Client: The site on my target, a MAGE domain-containing protein from Ditrysia, has a helical phenylalanine that the starting nanobody surrounds with CDR and framework side chains.

Target: MSKRKSNKSIADVDVPDLKEAVIECVRFIVCREGSKIPIKRAEVVKHLETTCSTPSNLVNKVVLEANNTLKRVYGYKLIQIEKKSDPKYIIVLDEDCESLDSSTLDQDQRRLLISALLHIFMSGGPVKEDDMWMFLSEAGVLDENDYAGRKIMTKTFTRQMYLTYTKVGDGDMARTVFDWGQRATEELPKMYLLKKMAEAFEKSPDHWCEQYKAATEETGSNT

Starting nanobody: QVQLVESGGGLVQAGGSLRLSCAASGSTLNVLISGWYRQAPGKQRELVATIILVMGTMYADSVKGRFTISRDNAKNTVYLQMNSLKPEDTAVYYCRHLDLGIPDSFTYWGQGTQVTVSS

Folding the sequences together gives this model.
């Protein structure tokens, strides 16, 4: 019995089954999470093209389905970092998941990061680099001469998007400031910080009135 | 292994002043938030004052204007200056340090120092 092969032109080719591409996308993302370095969209496109022959115009759909798998299986969500010409991805804990971040940061690095983020939060905005160094030294978290720790602040945490480290101003008045990075905003909501502090001091989160207002505005995006 | 040692308690007449100290000892202590608590006989422990790393202070309403919390990072010591003391301030005073981490927050308590205010 001769079974005719489907006569398909380029215009008639069905979209391939994306299940294998989604699985590979999830594997690619999860295998790189340990470094906390943002994954360039171009890397995802190339990887799926190379391993699954996935057309580049389907990558957005593959990534969307991969995000569903990341949420369901791993408790993560995928965040696209919106830069003009260089889109990147990070994964963060899904806010509906009770799992705490099992970060690759050691305990000292976590304390350093939390101290910096708390200082910025309590200061009401970006903190000048010199003020940050003075604060961390006064707090006993990072000595003034700990240049390796300063590199963690300016390079590692910046690359991982926990902090921003940006120059503001012109010429002789130029200063570099630290602020919250998008990974920190997604993983460490200000209301969560206040609730942990309130729990530890046996008070309500509004015990710190101005910070409570700021944290409420962060979580109350729709009225 | 962090230890907190309170000092400066004692007996004082109403209207007087005392300064409590809380010195932290041990290896690297990353103290971000410090607080003073008190517990009178037969009552629950209550928060008196908090300080977030030399930046912000908060006080219980019953002590506002009379008590001042401060911190000396060079000495790794937190202070509570208590002025215009009243018999109602009689309690054991405890210092507390919070090393805020996620997921691991660590709380350290002192052993307490007695403050007695006589009329």
């Amino acid at each position: 019995m001769s079974k005719r092969k489907s006569n398909k032109s380029i215009a008639d080719v069905d979209v391939p089954d994306l299940k294998e591409a989604v699985i590979e996308c999830v594997r690619f993302i999860v295998c790189r999470e340990g470094s906390k370095i943002p994954i360039k969209r171009a890397e995802v496109v190339k990887h799926l093209e190379t391993t699954c022959s996935t057309p580049s115009n389907l990558v957005n759909k593959v990534v969307l389905e991969a995000n569903n798998t990341l949420k369901r299986v791993y408790g993560y969500k995928l965040i696209q970092i919106e830069k003009k010409s260089d889109p990147k991805y990070i994964i963060v804990l899904d806010e509906d998941c009770e799992s705490l971040d099992s970060s690759t940061l050691d305990q000292d690095q976590r304390r350093l990061l939390i101290s910096a983020l708390l200082h910025i939060f309590m200061s009401g905005g970006p903190v000048k680099e010199d003020d940050m160094w003075m604060f961390l030294s006064e707090a006993g978290v990072l000595d003034e001469n700990d240049y390796a720790g300063r590199k963690i602040m300016t390079k590692t945490f910046t690359r991982q998007m926990y902090l921003t480290y940006t120059k503001v101003g012109d010429g002789d008045m130029a200063r570099t400031v630290f602020d919250w990075g998008q990974r920190a905003t997604e993983e460490l909501p200000k209301m969560y910080l206040l609730k942990k502090m309130a729990e530890a001091f046996e008070k309500s989160p509004d015990h710190w009135c101005e910070q409570y207002k700021a944290a409420t505005e962060e979580t109350g995006s729709n009225t | 292994q962090v230890q907190l040692v309170e000092s400066g308690g004692g007996l004082v007449q109403a209207g007087g002043s005392l300064r409590l100290s809380c010195a932290a000892s041990g290896s690297t202590l990353n103290v971000l938030i410090s607080g003073w608590y008190r517990q009178a006989p037969g009552k629950q422990r209550e928060l008196v004052a908090t300080i977030i790393l030399v930046m912000g202070t908060m006080y219980a309403d019953s002590v506002k204007g009379r008590f001042t919390i401060s911190r000396d990072n060079a000495k790794n010591t937190v202070y509570l200056q208590m002025n215009s003391l009243k018999p109602e301030d009689t309690a054991v005073y405890y210092c507390r340090h919070l090393d805020l981490g996620i997921p691991d927050s660590f709380t350290y308590w002192g052993q307490g120092t007695q403050v007695t205010v006589s009329s």

Numbering is sequential along each chain.

Consultant: Every structure and binding effect here is a prediction and may be mistaken. That phenylalanine is the target's Phe201.

Client: What does proline in place of the nanobody's Thr28 do?

Consultant: The modelled interaction is essentially unchanged. Neither residue makes steady target contact from this CDR1 position, so the starting design remains the incumbent.

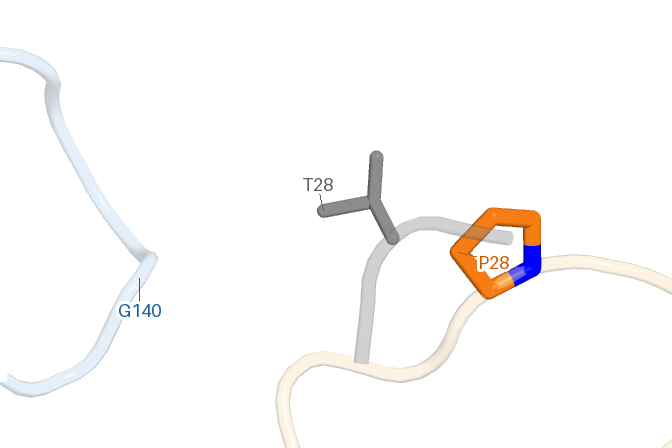
Proline in place of Thr28 near target Gly140, with the old side chain gray, the new orange and the target blue. Each close-up shows one of several predicted models, with close polar atoms joined by dashes; the text follows the consensus of the predictions, so the two can differ.

Client: And proline in place of Ile102, with phenylalanine in place of Pro103, in CDR3?

Consultant: About level by the score, and not kept. Ile102 rests on the target's Ile114 and Leu188, and Pro103 on its Leu100, but the mutant's placement is too uncertain to compare contacts.

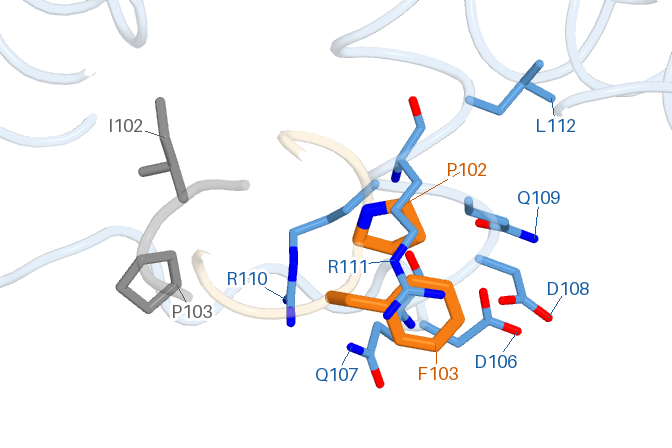
Proline in place of Ile102 and phenylalanine in place of Pro103, overlaid on the earlier pose near target Arg110 and Arg111.

Client: Arginine in place of Leu53, with methionine in place of Pro103?

Consultant: The modelled interaction gets weaker. CDR2's Leu53 lies against the target's Phe135 and Ala139, where a charge may be unwelcome, but without a reliable pose neither swap can be blamed.

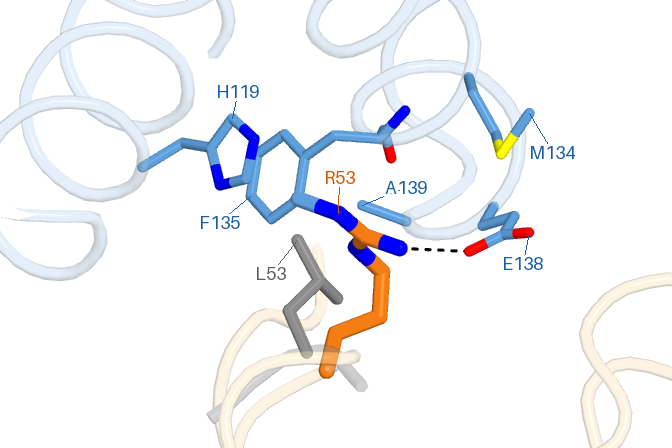
Arginine in place of Leu53, near target Phe135 and Ala139.

Client: Arginine in place of Met55, in CDR2?

Consultant: Superior by the score, and the new incumbent. Methionine touches the target's His119 and Met122; arginine instead lies on Phe135 and forms a salt bridge with Glu138. That seems to outweigh CDR3's lost bonds to target Arg110 and Arg111.

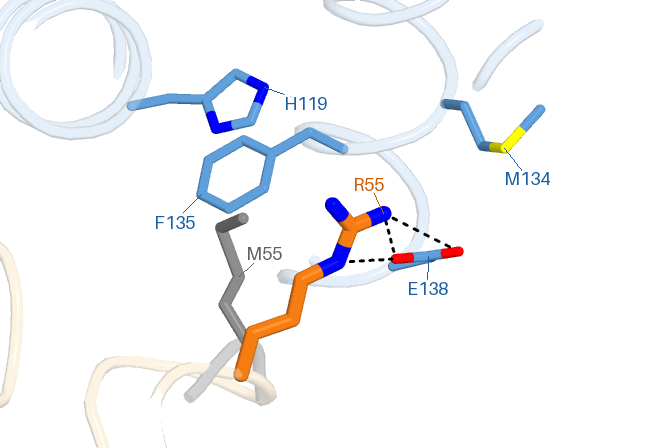
Arginine in place of Met55, near target Phe135 and Glu138.

Client: Serine in place of Arg55, with isoleucine in place of Gly101?

Consultant: This mutant is inferior by the score. Serine gives up both Arg55 contacts, plausibly for lack of reach, while isoleucine only grazes the target's Gln107 and Arg110 from a previously idle position.

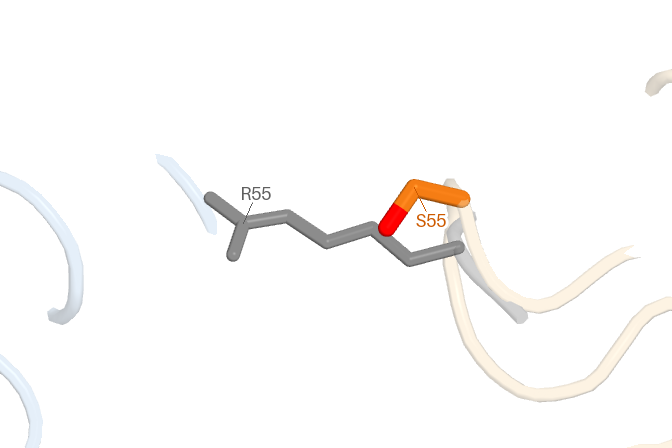
Serine in place of Arg55, with no target residue close enough to draw.

Client: What about tryptophan in place of Thr50, leucine in place of Val54, glutamine in place of Arg55 and glycine in place of Ser105?

Consultant: They weaken the modelled interaction. The pose shifts, with tryptophan reaching beyond the target's Phe201 to Lys203 and His207, and leucine trading Ala139 for Phe135. The Glu138 salt bridge and Ser105's hydrogen bond to target Tyr192 both go.

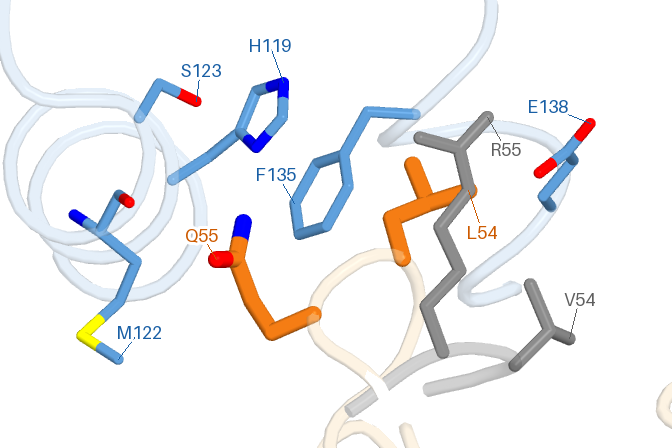
Glutamine in place of Arg55 and leucine in place of Val54, near target His119, Phe135 and Glu138.

Client: Methionine in place of Gly56, with arginine in place of Pro103?

Consultant: The modelled interaction gets stronger, and both carry forward. Methionine meets the target's Met122 and Trp208, where glycine has no steady contact. Proline only brushes target Tyr192, whereas arginine lies along Glu187 and hydrogen-bonds to the backbone of Leu93 and Asp94. Either swap could be responsible.

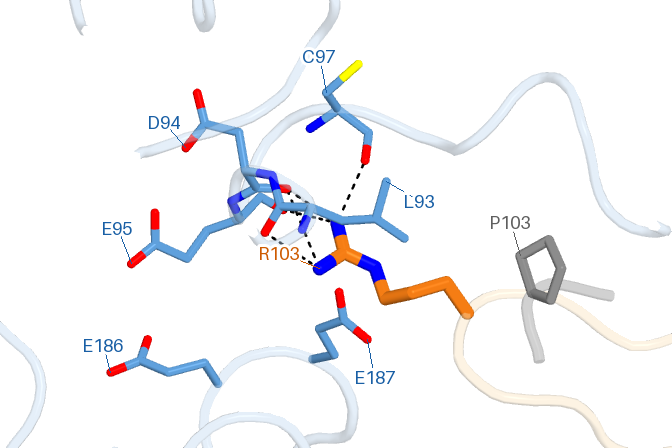
Arginine in place of Pro103, near target Leu93, Asp94 and Glu187.

Client: Phenylalanine in place of Leu98, in CDR3?

Consultant: Inferior by the score. Leucine leans on the target's Lys196; the ring moves to Glu199 and Ala200, and the nanobody's Arg103 leaves target Glu187.

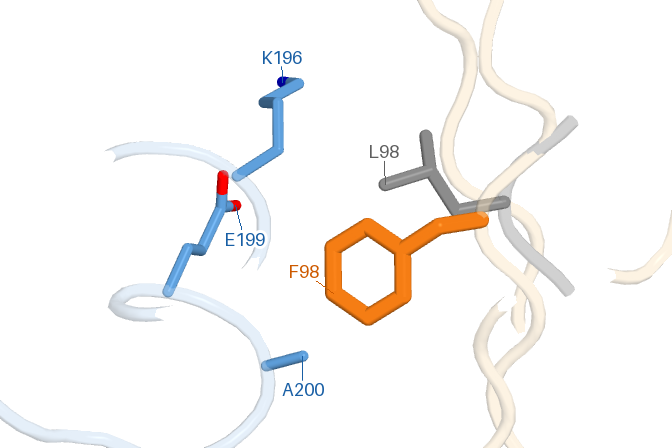
Phenylalanine in place of Leu98, near target Lys196, Glu199 and Ala200.

Client: Methionine in place of Ile33, with asparagine in place of Val54?

Consultant: The modelled interaction comes out weaker. Methionine reaches the target's Met197, where isoleucine only skims Ala200, but asparagine loses valine's close fit against Glu138 and Ala139. The nanobody's Thr50 also drops its bond to target Ala200.

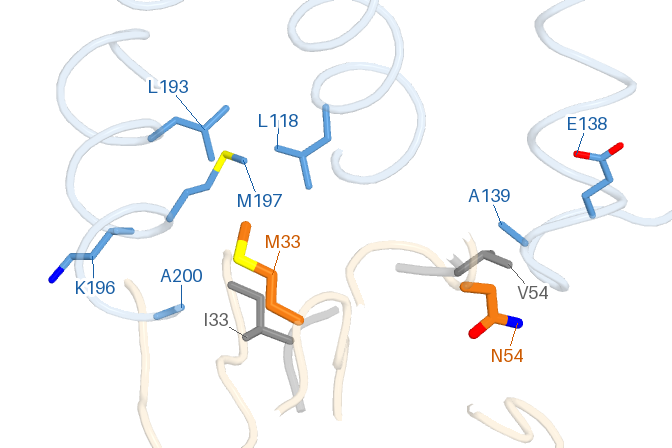
Methionine in place of Ile33 and asparagine in place of Val54, near target Met197, Glu138 and Ala139.

Client: Glutamate in place of the nanobody's Leu100?

Consultant: Far inferior by the score. Leucine nestles against the target's Tyr192 and Lys196, while glutamate hardly engages anything, and the nanobody's Arg103 and Asp104 lose hydrogen bonds. Despite the lysine's charge, this spot apparently wants a hydrophobic partner.

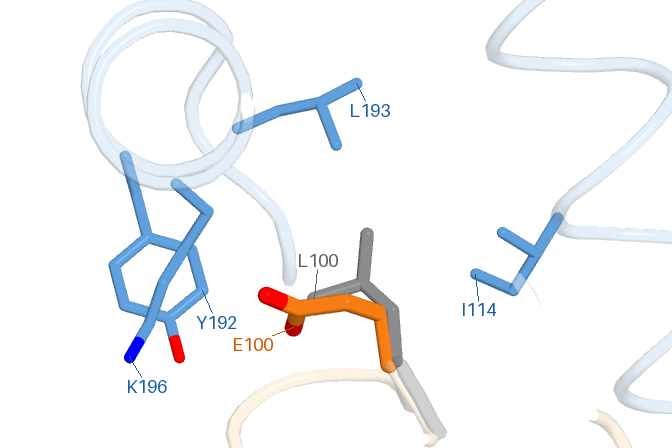
Glutamate in place of Leu100, near target Tyr192 and Lys196.

Client: Glycine in place of Asn30, serine in place of Leu53, isoleucine in place of Leu100 and tryptophan in place of Ile102?

Consultant: Together they strengthen the modelled interaction and become the incumbent. Tryptophan keeps Ile102's contacts with the target's Tyr162 and Glu187 and adds Leu113, Leu117 and Leu188, a patch suited to a broad ring. Ile100 preserves leucine's contacts, while glycine loosens from target Arg111 and serine gives up Leu118. Tryptophan is the likeliest contributor, though it isn't tested alone.

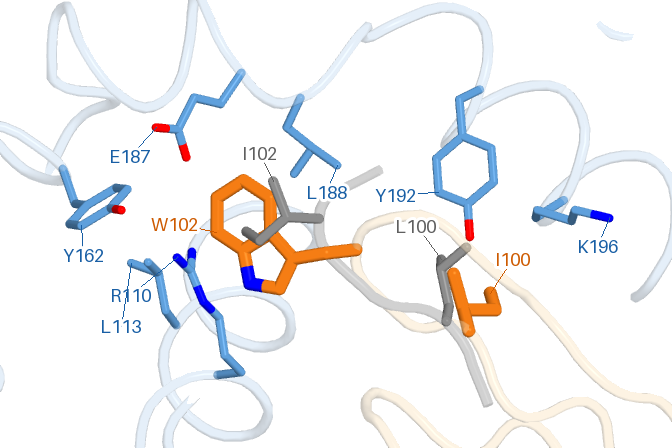
Tryptophan in place of Ile102 and isoleucine in place of Leu100, near target Leu113, Leu188 and Tyr192.

Client: Arginine in place of both Leu29 and Ser53, histidine in place of Met56 and alanine in place of Arg103?

Consultant: The modelled interaction gets much weaker. The pose shifts, and alanine loses Arg103's hold on the target's Leu93 and Glu98. Arg53 leaves target Phe135 to bond with Ala139, and His56 leaves Phe201 to bond with His119, evidently without compensating. Position 29 stays peripheral.

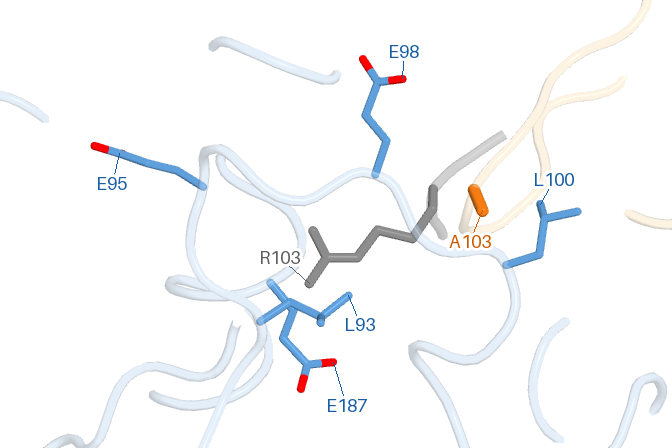
Alanine in place of Arg103, near target Leu93, Glu98 and Glu187.

Client: Leucine in place of Ile52, with phenylalanine in place of Ser53?

Consultant: This pair is superior by the score and takes over as incumbent. Leucine settles against the target's Leu118, Met197 and Phe201, where isoleucine makes only glancing contact. Phenylalanine extends serine's Phe135 contact to Ser115, Leu118 and Ala139. Both probably fill hydrophobic space, and CDR1 gains hydrogen bonds to target Gln107 and Arg110.

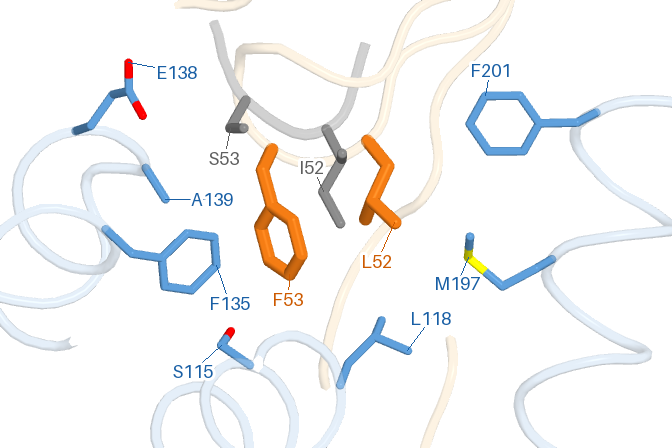
Phenylalanine in place of Ser53 and leucine in place of Ile52, near target Leu118, Phe135 and Phe201.

Client: Lysine in place of Thr50, in CDR2?

Consultant: That weakens the modelled interaction. Lysine keeps threonine's hydrogen bond to the target's Ala200 backbone but loses Phe201, as does the nanobody's Met56. A long, charged chain seems to crowd this corner.

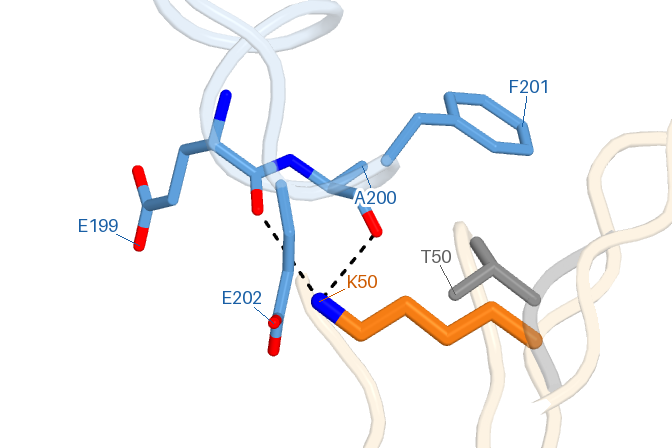
Lysine in place of Thr50, near target Ala200 and Phe201.

Client: Aspartate in place of Met58, with glycine in place of Asp104?

Consultant: The modelled interaction holds about steady, so the incumbent stays. Aspartate retains methionine's contact with the target's Phe201 and adds a salt bridge to Lys203, with no net benefit. Position 104 bonds to target Tyr192 through its backbone, which glycine also offers.

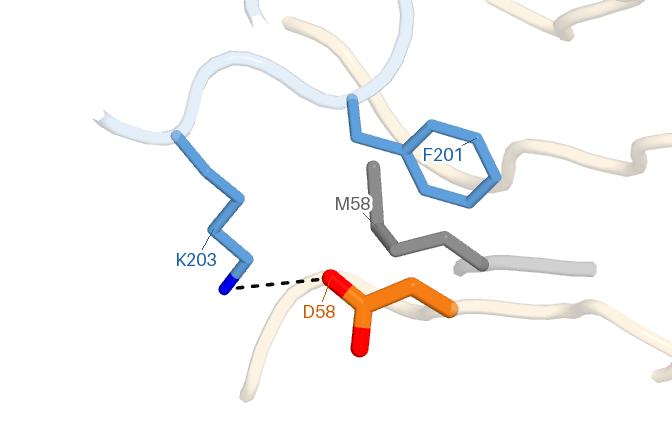
Aspartate in place of Met58, near target Phe201 and Lys203.

Client: Asparagine in place of Ser27, valine in place of Ile33, phenylalanine in place of Arg55 and lysine in place of Arg103?

Consultant: Roughly even by the score, and not adopted. Position 27 stays marginal, valine loses the target's Met197, and lysine keeps Glu187 but sheds arginine's hydrogen bonds. Phenylalanine trades the salt bridge for contact across target Phe135, Glu138 and Ala139, perhaps offsetting those losses.

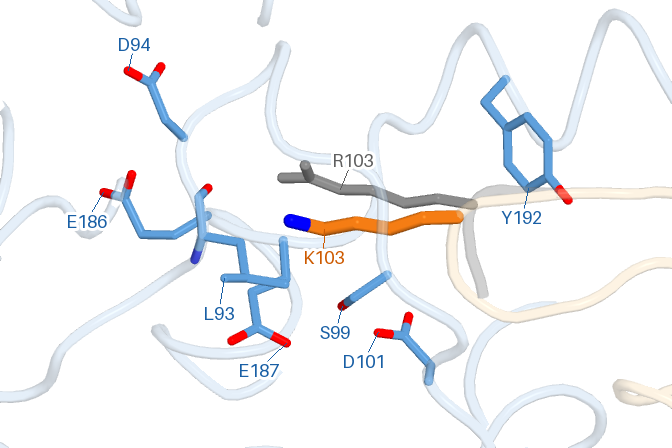
Lysine in place of Arg103, near target Leu93, Asp94 and Glu187.

Client: Phenylalanine in place of Leu98, now with glycine in place of Asp104?

Consultant: The modelled interaction barely changes, and the incumbent stands. This time the ring keeps the target's Lys196 while adding Glu199 and Ala200, which may explain why it is tolerated. Glycine again preserves the backbone bond to target Tyr192.

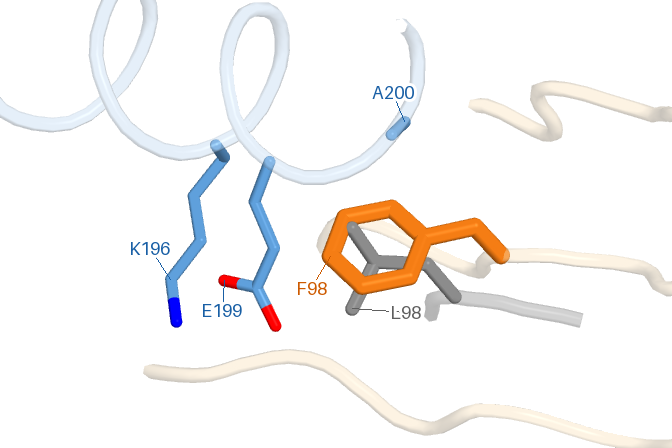
Phenylalanine in place of Leu98, beside target Lys196, Glu199 and Ala200.

Client: Which design comes out best?

Consultant: The incumbent carrying Gly30, Leu52, Phe53, Arg55, Met56, Ile100, Trp102 and Arg103. It is far superior to the start by the score, with a confidently predicted interface.

Final nanobody: QVQLVESGGGLVQAGGSLRLSCAASGSTLGVLISGWYRQAPGKQRELVATILFVRMTMYADSVKGRFTISRDNAKNTVYLQMNSLKPEDTAVYYCRHLDIGWRDSFTYWGQGTQVTVSS

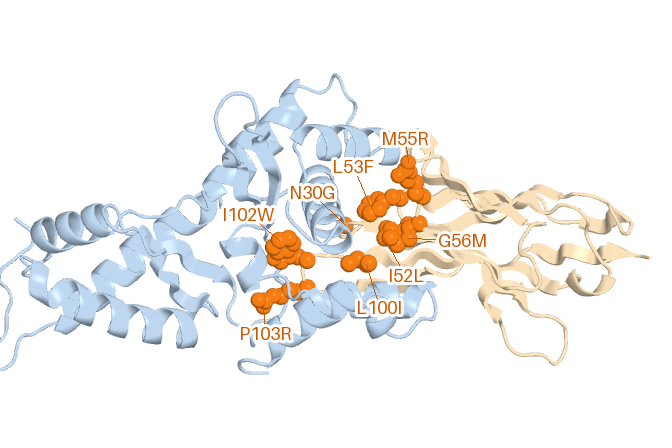
The whole complex, with the target pale blue, the nanobody pale orange and side chains that differ from the start as orange spheres.

Client: So what does this target want?

Consultant: The predictions favor hydrophobic side chains at nanobody positions 33, 52 and 56 around the target's Met197 and Phe201, with compact threonine at 50. They favor an aromatic at 53 against target Leu118 and Phe135, leucine or isoleucine at 100 against Tyr192 and Lys196, and tryptophan at 102 among Leu113, Leu117 and Leu188. Arginine suits 55, beside target Glu138, and 103, by the Leu93 loop, although a mutant with phenylalanine and lysine there holds level.

They argue against glutamate at 100 and lysine at 50. Less certainly, since other swaps accompany them, avoid arginine at 53, serine or glutamine at 55, and alanine at 103.